# Nanobody mutants against an Actinomycetes transcriptional regulator

The target is a transcriptional regulator from Actinomycetes, possibly a single domain of it.

Target sequence: MNTYTARATREENWWTITVDEVPGLFTQAKRLDQIPSMVRDALTLFPEVETNPDQAQINVIPDPTYADKAAMVIKLQHASQAAQEKATAAAHATAKDFYHSGLTYRDIGKLLEVSFQHAQKLASTS

Starting nanobody, numbered sequentially: QVQLVESGGGLVQAGGSLRLSCAASGSTGSVTRSGWYRQAPGKERELVAAISRLGITRYADSVKGRFTISRDNAKNTVYLQMNSLKPEDTAVYYCNFRFRYRSSGTITFEDYWGKGTPVTVSS

In silico complex, binder last:
């Protein structure tokens, strides 16, 4: 099974595609998800390189203009999710500590800036 | 039984044009690629031009800008328009079709070749 690196560059309304392992292979697609099928079709023209185009693995790499910015957004979104999970875990642990220290749910809610009902949920077992 | 019929070759002066045609018949498979190869005396057969199922084309560097491959899917026919011909283009030109067959869930591929059509470009 051969793997090919398809680099996609945006030109107007199309992605223009080159393949690192096959110099001279050029194709294009309207959408990124179409790139593997377009590359496999183009590989039929290069039998000296690929005998089984249908089974070729195509690794699509959009140009850095789009890929780097998208990766930064994804990284920030993951960091936000992780921070929220950490805050939720800390809220549970702290509410339980406060309850076992004798605080009322209303005081716990005031301290954690949540409703009385939310404080009760936080201080209860999981 | 697949049959390939080539036409359009012959003798032409440098700078002239020829149009090759090749029709395939008798196949129960679907065409995955078709194209043209050539072989000059004392040389190995080389790709000239090919066209994929989705219409992507490949050309030898020596013919880019001068030759154009096209096809008619309804007739299973591939064409090669050869413009600005040079003596170096002198060769026997062979058409090629590759068919995809599906049988009992298995996919196989078969290549078929024409008999060849001579092209001679005189200076």
């Amino acid at each position: 099974m051969n793997t090919y690196t398809a680099r996609a560059t945006r030109e107007e309304n199309w992605w223009t595609i080159t393949v690192d392992e096959v110099p001279g292979l050029f194709t294009q697609a309207k959408r990124l998800d179409q790139i593997p099928s377009m590359v496999r079709d183009a590989l039929t023209l290069f039998p000296e390189v690929e005998t089984n185009p249908d089974q070729a693995q195509i690794n699509v790499i959009p140009d850095p203009t789009y890929a780097d910015k998208a990766a930064m957004v994804i990284k920030l979104q993951h960091a936000s999710q992780a921070a929220q999970e950490k805050a939720t875990a800390a809220a549970h642990a702290t509410a339980k500590d406060f309850y076992h220290s004798g605080l009322t749910y209303r005081d716990i809610g005031k301290l954690l800036e949540v409703s009385f009902q939310h404080a009760q949920k936080l201080a209860s077992t999981s | 039984q697949v049959q390939l019929v080539e036409s359009g070759g012959g003798l032409v002066q440098a700078g002239g044009s020829l149009r090759l045609s090749c029709a395939a018949s008798g196949s129960t498979g679907s065409v995955t690629r078709s194209g043209w190869y050539r072989q000059a005396p004392g040389k190995e057969r080389e790709l000239v031009a090919a066209i994929s199922r989705l219409g992507i084309t490949r050309y030898a560097d020596s013919v880019k800008g001068r030759f154009t491959i096209s096809r008619d899917n309804a007739k299973n026919t591939v064409y090669l328009q050869m413009n600005s011909l040079k003596p170096e283009d002198t060769a026997v030109y062979y058409c090629n079709f590759r068919f995809r067959y599906r049988s009992s869930g298995t996919i196989t591929f078969e290549d078929y070749w024409g008999k060849g059509t001579p092209v001679t470009v005189s200076s």

Every structure and binding effect described here is a computational prediction, not a measurement.

## S to N at position 52

Changing S to N at position 52, in CDR2, is expected to weaken binding greatly. The serine hydrogen-bonds to target D41 and rests against D41 and L45. The mutant has no reliable pose, so the longer amide may be a poor fit. The starting design remains the current lead.

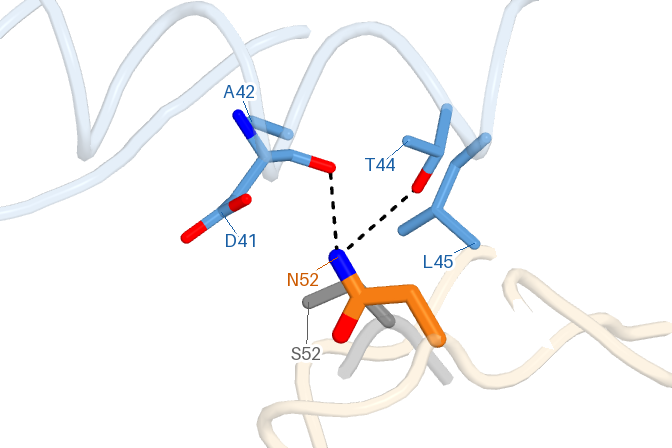
S to N at position 52 beside target D41, A42, T44 and L45, with the old side chain gray, the new one orange and target residues blue. Throughout, dashed lines are the polar contacts of just the one model drawn; the text goes by what most predictions agree on, which may be fewer bonds.

## R to I at position 33

Given R to I at position 33, in CDR1, the model would expect diminished binding. Arginine hydrogen-bonds to the target's T44 backbone and lies against P47, whereas isoleucine only packs on T44. A bulky hydrophobic group may be unwelcome beside that polar backbone. The mutation is dropped.

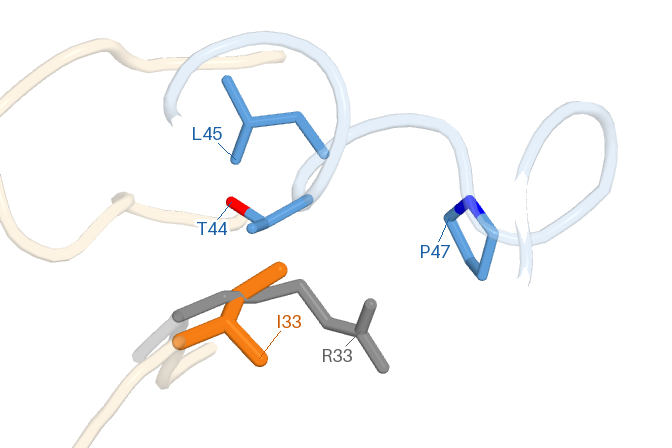
R to I at position 33, with target T44, L45 and P47.

## S to R at position 52

Grafting S to R at position 52 onto the current lead sharply loosens its predicted grip. Again no trustworthy pose emerges. Although arginine could in principle pair with target D41, it is probably too large for the serine's place. S52 stays.

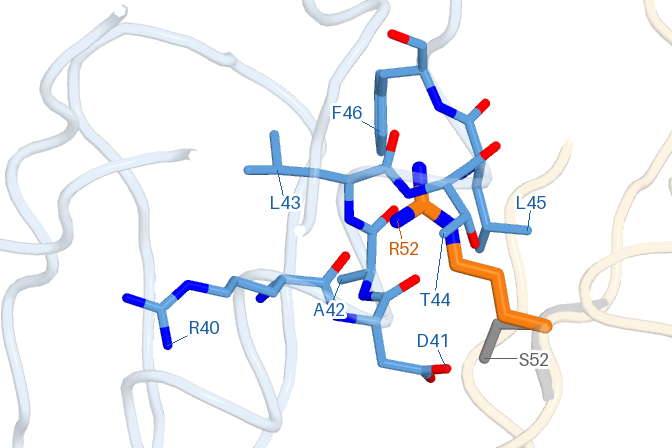
S to R at position 52, overlaid on the earlier design's pose, with target R40 through F46.

## F to Y at position 109

Changing F to Y at position 109, in CDR3, is expected to improve binding. Phenylalanine only grazes target D54, while tyrosine, with its added hydroxyl, hydrogen-bonds to it. Binder R100 also gains a salt bridge to D54, and the backbone of binder T32 bonds to target T44. Better polar pairing around D54 plausibly explains the gain, and this mutant becomes the current lead.

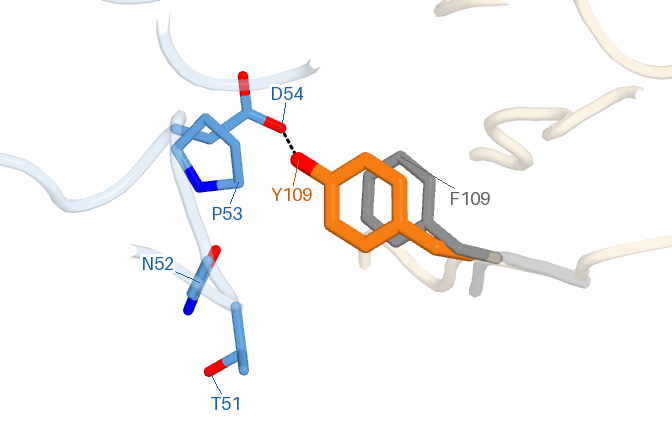
F to Y at position 109, with target T51, N52, P53 and D54.

## T to I at position 57, R to H at position 58

Given T to I at position 57 and R to H at position 58, both in CDR2, the model would expect much poorer binding. Either residue at 57 only brushes target L45. R58 hydrogen-bonds to the target's L45 backbone, packs against L45 and F46, and forms a salt bridge with E48. The shorter, mostly neutral histidine keeps only F46. That loss is the likelier cause, though the mutations are not separated. Neither is kept.

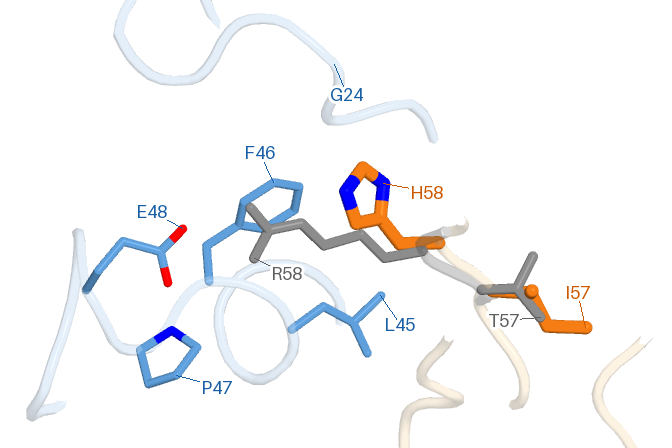
R to H at position 58 and T to I at position 57, with target G24, L45, F46, P47 and E48.

## T to L at position 32

Grafting T to L at position 32, in CDR1, onto the current lead tightens its predicted grip. A backbone hydrogen bond to target T44 gives way to leucine packing against that residue. In CDR3, I107 now meets target D54, and Y109 both touches and hydrogen-bonds to target N52. The benefit may be partly local and partly better seating of CDR3. This mutant is now the current lead.

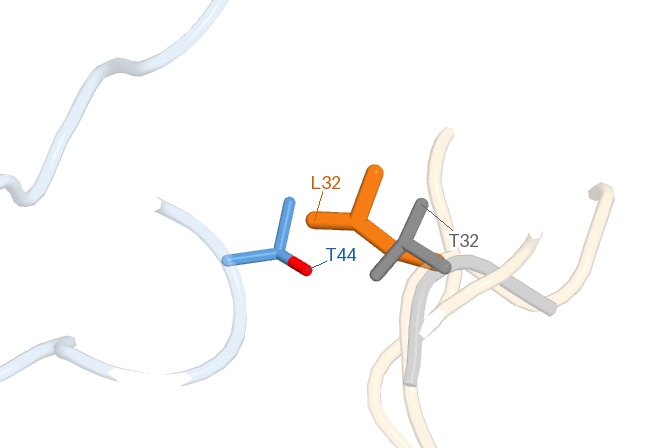
T to L at position 32, with target T44.

## R to Y at position 98

Changing R to Y at position 98, in CDR3, is expected to leave binding about as is. Arginine's hydrogen bond to the target's T51 backbone becomes a glancing contact. Binder L32 gains a backbone bond to target T44, while binder R33 leaves target P47. These shifts may offset each other, or the T51 bond may matter little. R98 stays.

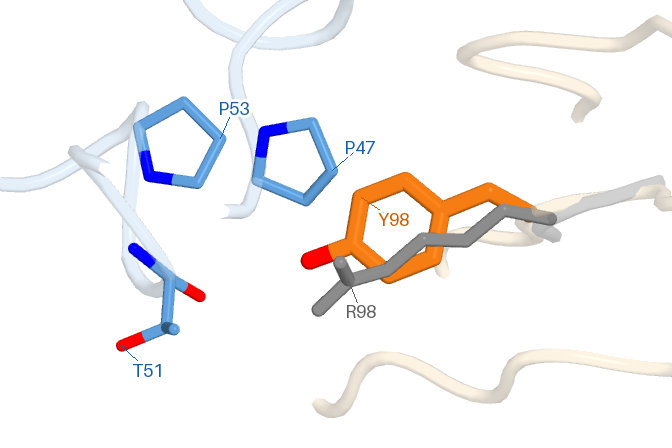
R to Y at position 98, with target P47, T51 and P53.

## R to L at position 33, R to K at position 98

Given R to L at position 33 and R to K at position 98, the model would expect reduced binding. Leucine preserves packing on target T44 and L45 but loses P47 and the bond to the T44 backbone. Lysine gives up the bond to target T51 and only skims P47. The result echoes isoleucine at 33, though this pair alone cannot assign the cause. Both are dropped.

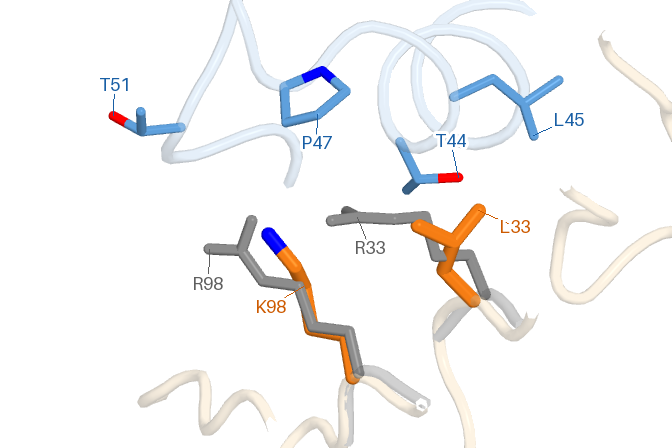
R to L at position 33 and R to K at position 98, with target T44, L45, P47 and T51.

## R to K at position 98

Grafting R to K at position 98 alone onto the current lead leaves its predicted grip essentially unchanged. Lysine makes only faint contact with target T51, so arginine's hydrogen bond appears dispensable. This points to leucine at 33 as the main liability in the preceding pair. The current lead stands.

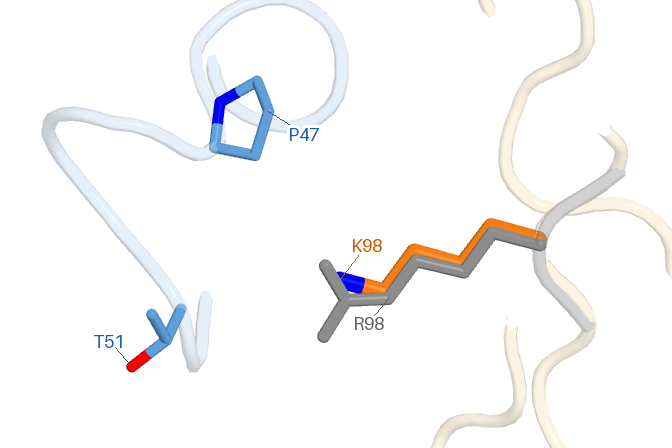
R to K at position 98, with target P47 and T51.

## L to I at position 54, R to H at position 100

Changing L to I at position 54, in CDR2, and R to H at position 100, in CDR3, is expected to weaken binding severely. Isoleucine retains leucine's packing on target M38 and D41 and its backbone bond to D41. Histidine loses the salt bridge to target D54, and binder Y109 loses its bond to that residue's backbone. The contacts implicate position 100 without isolating it. Neither mutation is kept.

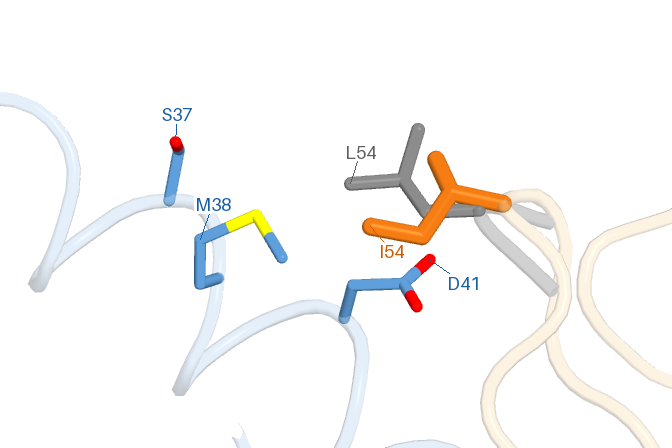
L to I at position 54, with target S37, M38 and D41.

## S to Y at position 52

Given S to Y at position 52, the model would expect greatly diminished binding. No dependable pose is found. Tyrosine has a hydroxyl, as serine does, but its ring probably cannot fit against target D41 and L45. The mutation is discarded.

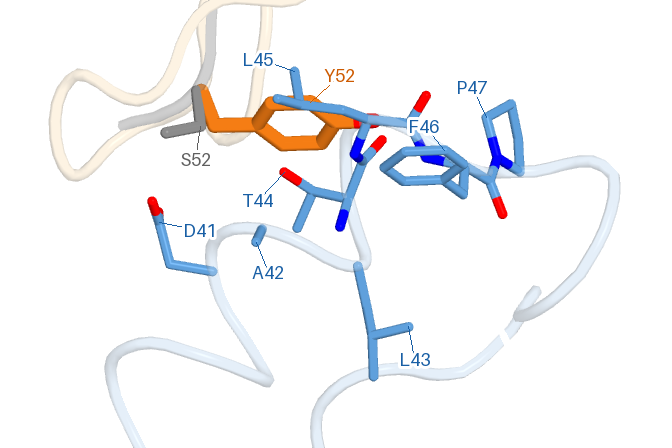
S to Y at position 52, overlaid on the earlier design's pose, with target D41 through P47.

## I to L at position 107

Grafting I to L at position 107, in CDR3, onto the current lead leaves its predicted grip much the same. Both isomers lie against target D54, so branching seems unimportant here. Binder Y109 loses its bond to the D54 backbone at no evident cost. I107 stays.

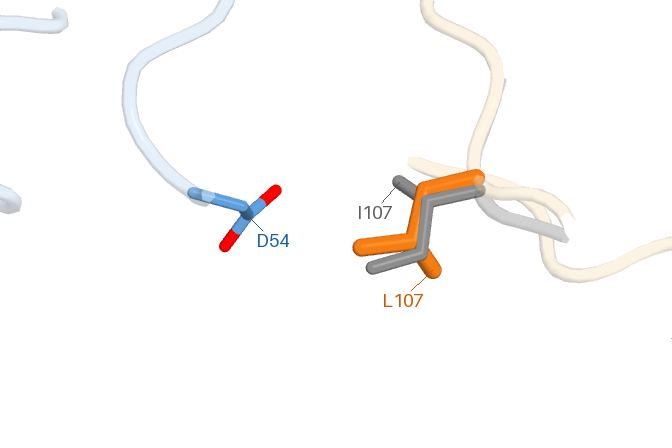
I to L at position 107, with target D54.

## L to A at position 54, R to A at position 58

Changing L to A at position 54 and R to A at position 58 is expected to weaken binding substantially. A54 keeps its packing and backbone bond with target D41 but no longer reaches M38. A58 still touches target L45 but loses the hydrogen bond, F46 and the E48 salt bridge. Either truncation could contribute, and both are dropped.

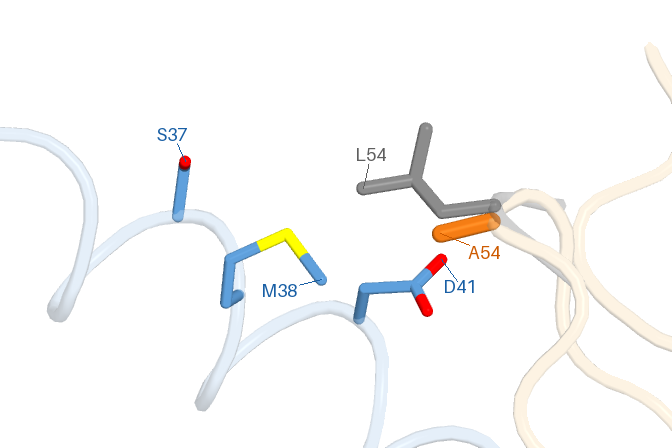
L to A at position 54, with target S37, M38 and D41.

## L to V at position 54

Given L to V at position 54, the model would expect largely unaltered binding. Valine maintains the contacts with target M38 and D41, though binder I56 slips off target A42. Tolerance of this branched residue strengthens the suspicion that histidine at 100, rather than isoleucine at 54, caused their joint loss. L54 stays.

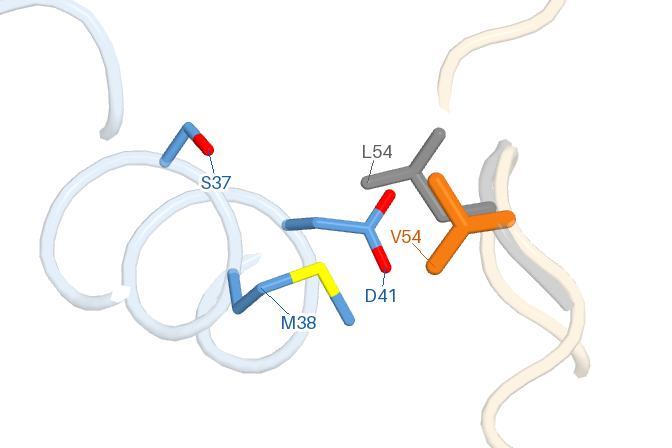
L to V at position 54, with target S37, M38 and D41.

## S to N at position 52, L to Y at position 54

Grafting S to N at position 52 and L to Y at position 54 onto the current lead greatly loosens its predicted grip. Binder N52 now has a pose, bonding to the target's D41 backbone and touching L45. Y54 packs on target M38 and D41 but lacks the backbone bond, and binder R53 trades its own backbone bond to D41 for a salt bridge. Binder I56 leaves target A42, and Y109 loses its bond to target N52. Asparagine fared badly alone, so tyrosine's share is unclear. Neither is kept.

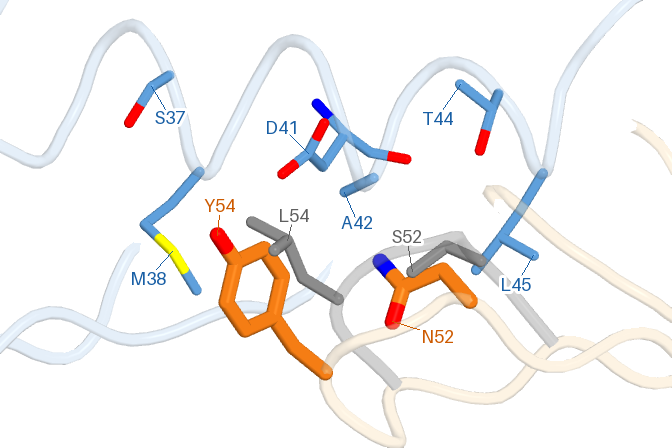
S to N at position 52 and L to Y at position 54, with target S37, M38, D41, A42, T44 and L45.

## R to S at position 33, I to L at position 56

Changing R to S at position 33 and I to L at position 56, in CDR2, is expected to improve binding. Serine gives up the bond to the target's T44 backbone and the P47 contact, only grazing T44 and L45. Leucine packs on target A42 and L45, as isoleucine does. The contacts do not explain the gain, and neither mutation can be credited alone, but R33's hydrogen bond is evidently not essential. Both are carried forward.

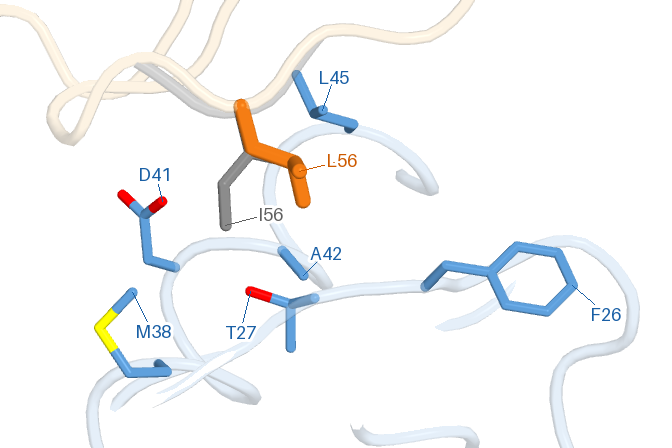
I to L at position 56, with target F26, T27, M38, D41, A42 and L45.

## The final design and what the target wants

The best design carries T to L at position 32, R to S at position 33, I to L at position 56 and F to Y at position 109. It is predicted to bind far better than the start, with a confidently modelled interface.

Final sequence: QVQLVESGGGLVQAGGSLRLSCAASGSTGSVLSSGWYRQAPGKERELVAAISRLGLTRYADSVKGRFTISRDNAKNTVYLQMNSLKPEDTAVYYCNFRFRYRSSGTITYEDYWGKGTPVTVSS

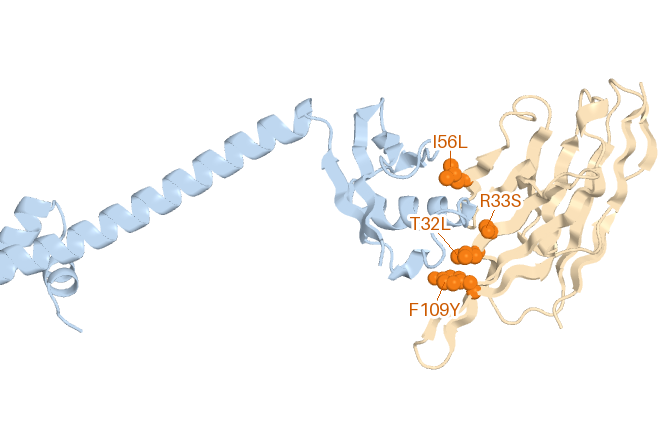
The final complex, with the target pale blue, the binder pale orange and side chains that differ from the start as orange spheres.

Along the target helix bearing M38 to L45, the predictions favor a close-fitting CDR2. That means small, polar S52 and the backbones of binder residues 53 and 54 bonding to target D41, leucine or valine at 54 against M38, and an aliphatic residue at 56 over A42 and L45. Binder R58 extends this patch to target F46 and E48. In CDR1, they favor leucine at 32 against target T44, and serine at 33 when paired with L56.

Around target N52 and D54, they favor hydrogen-bonding tyrosine at 109 and positively charged arginine at 100. Binder positions 98 and 107 tolerate the substitutions tried.

The predictions disfavor larger residues at 52 and bulky aliphatic ones at 33. They also argue against replacing R58 or R100, although those positions are only ever changed alongside another mutation.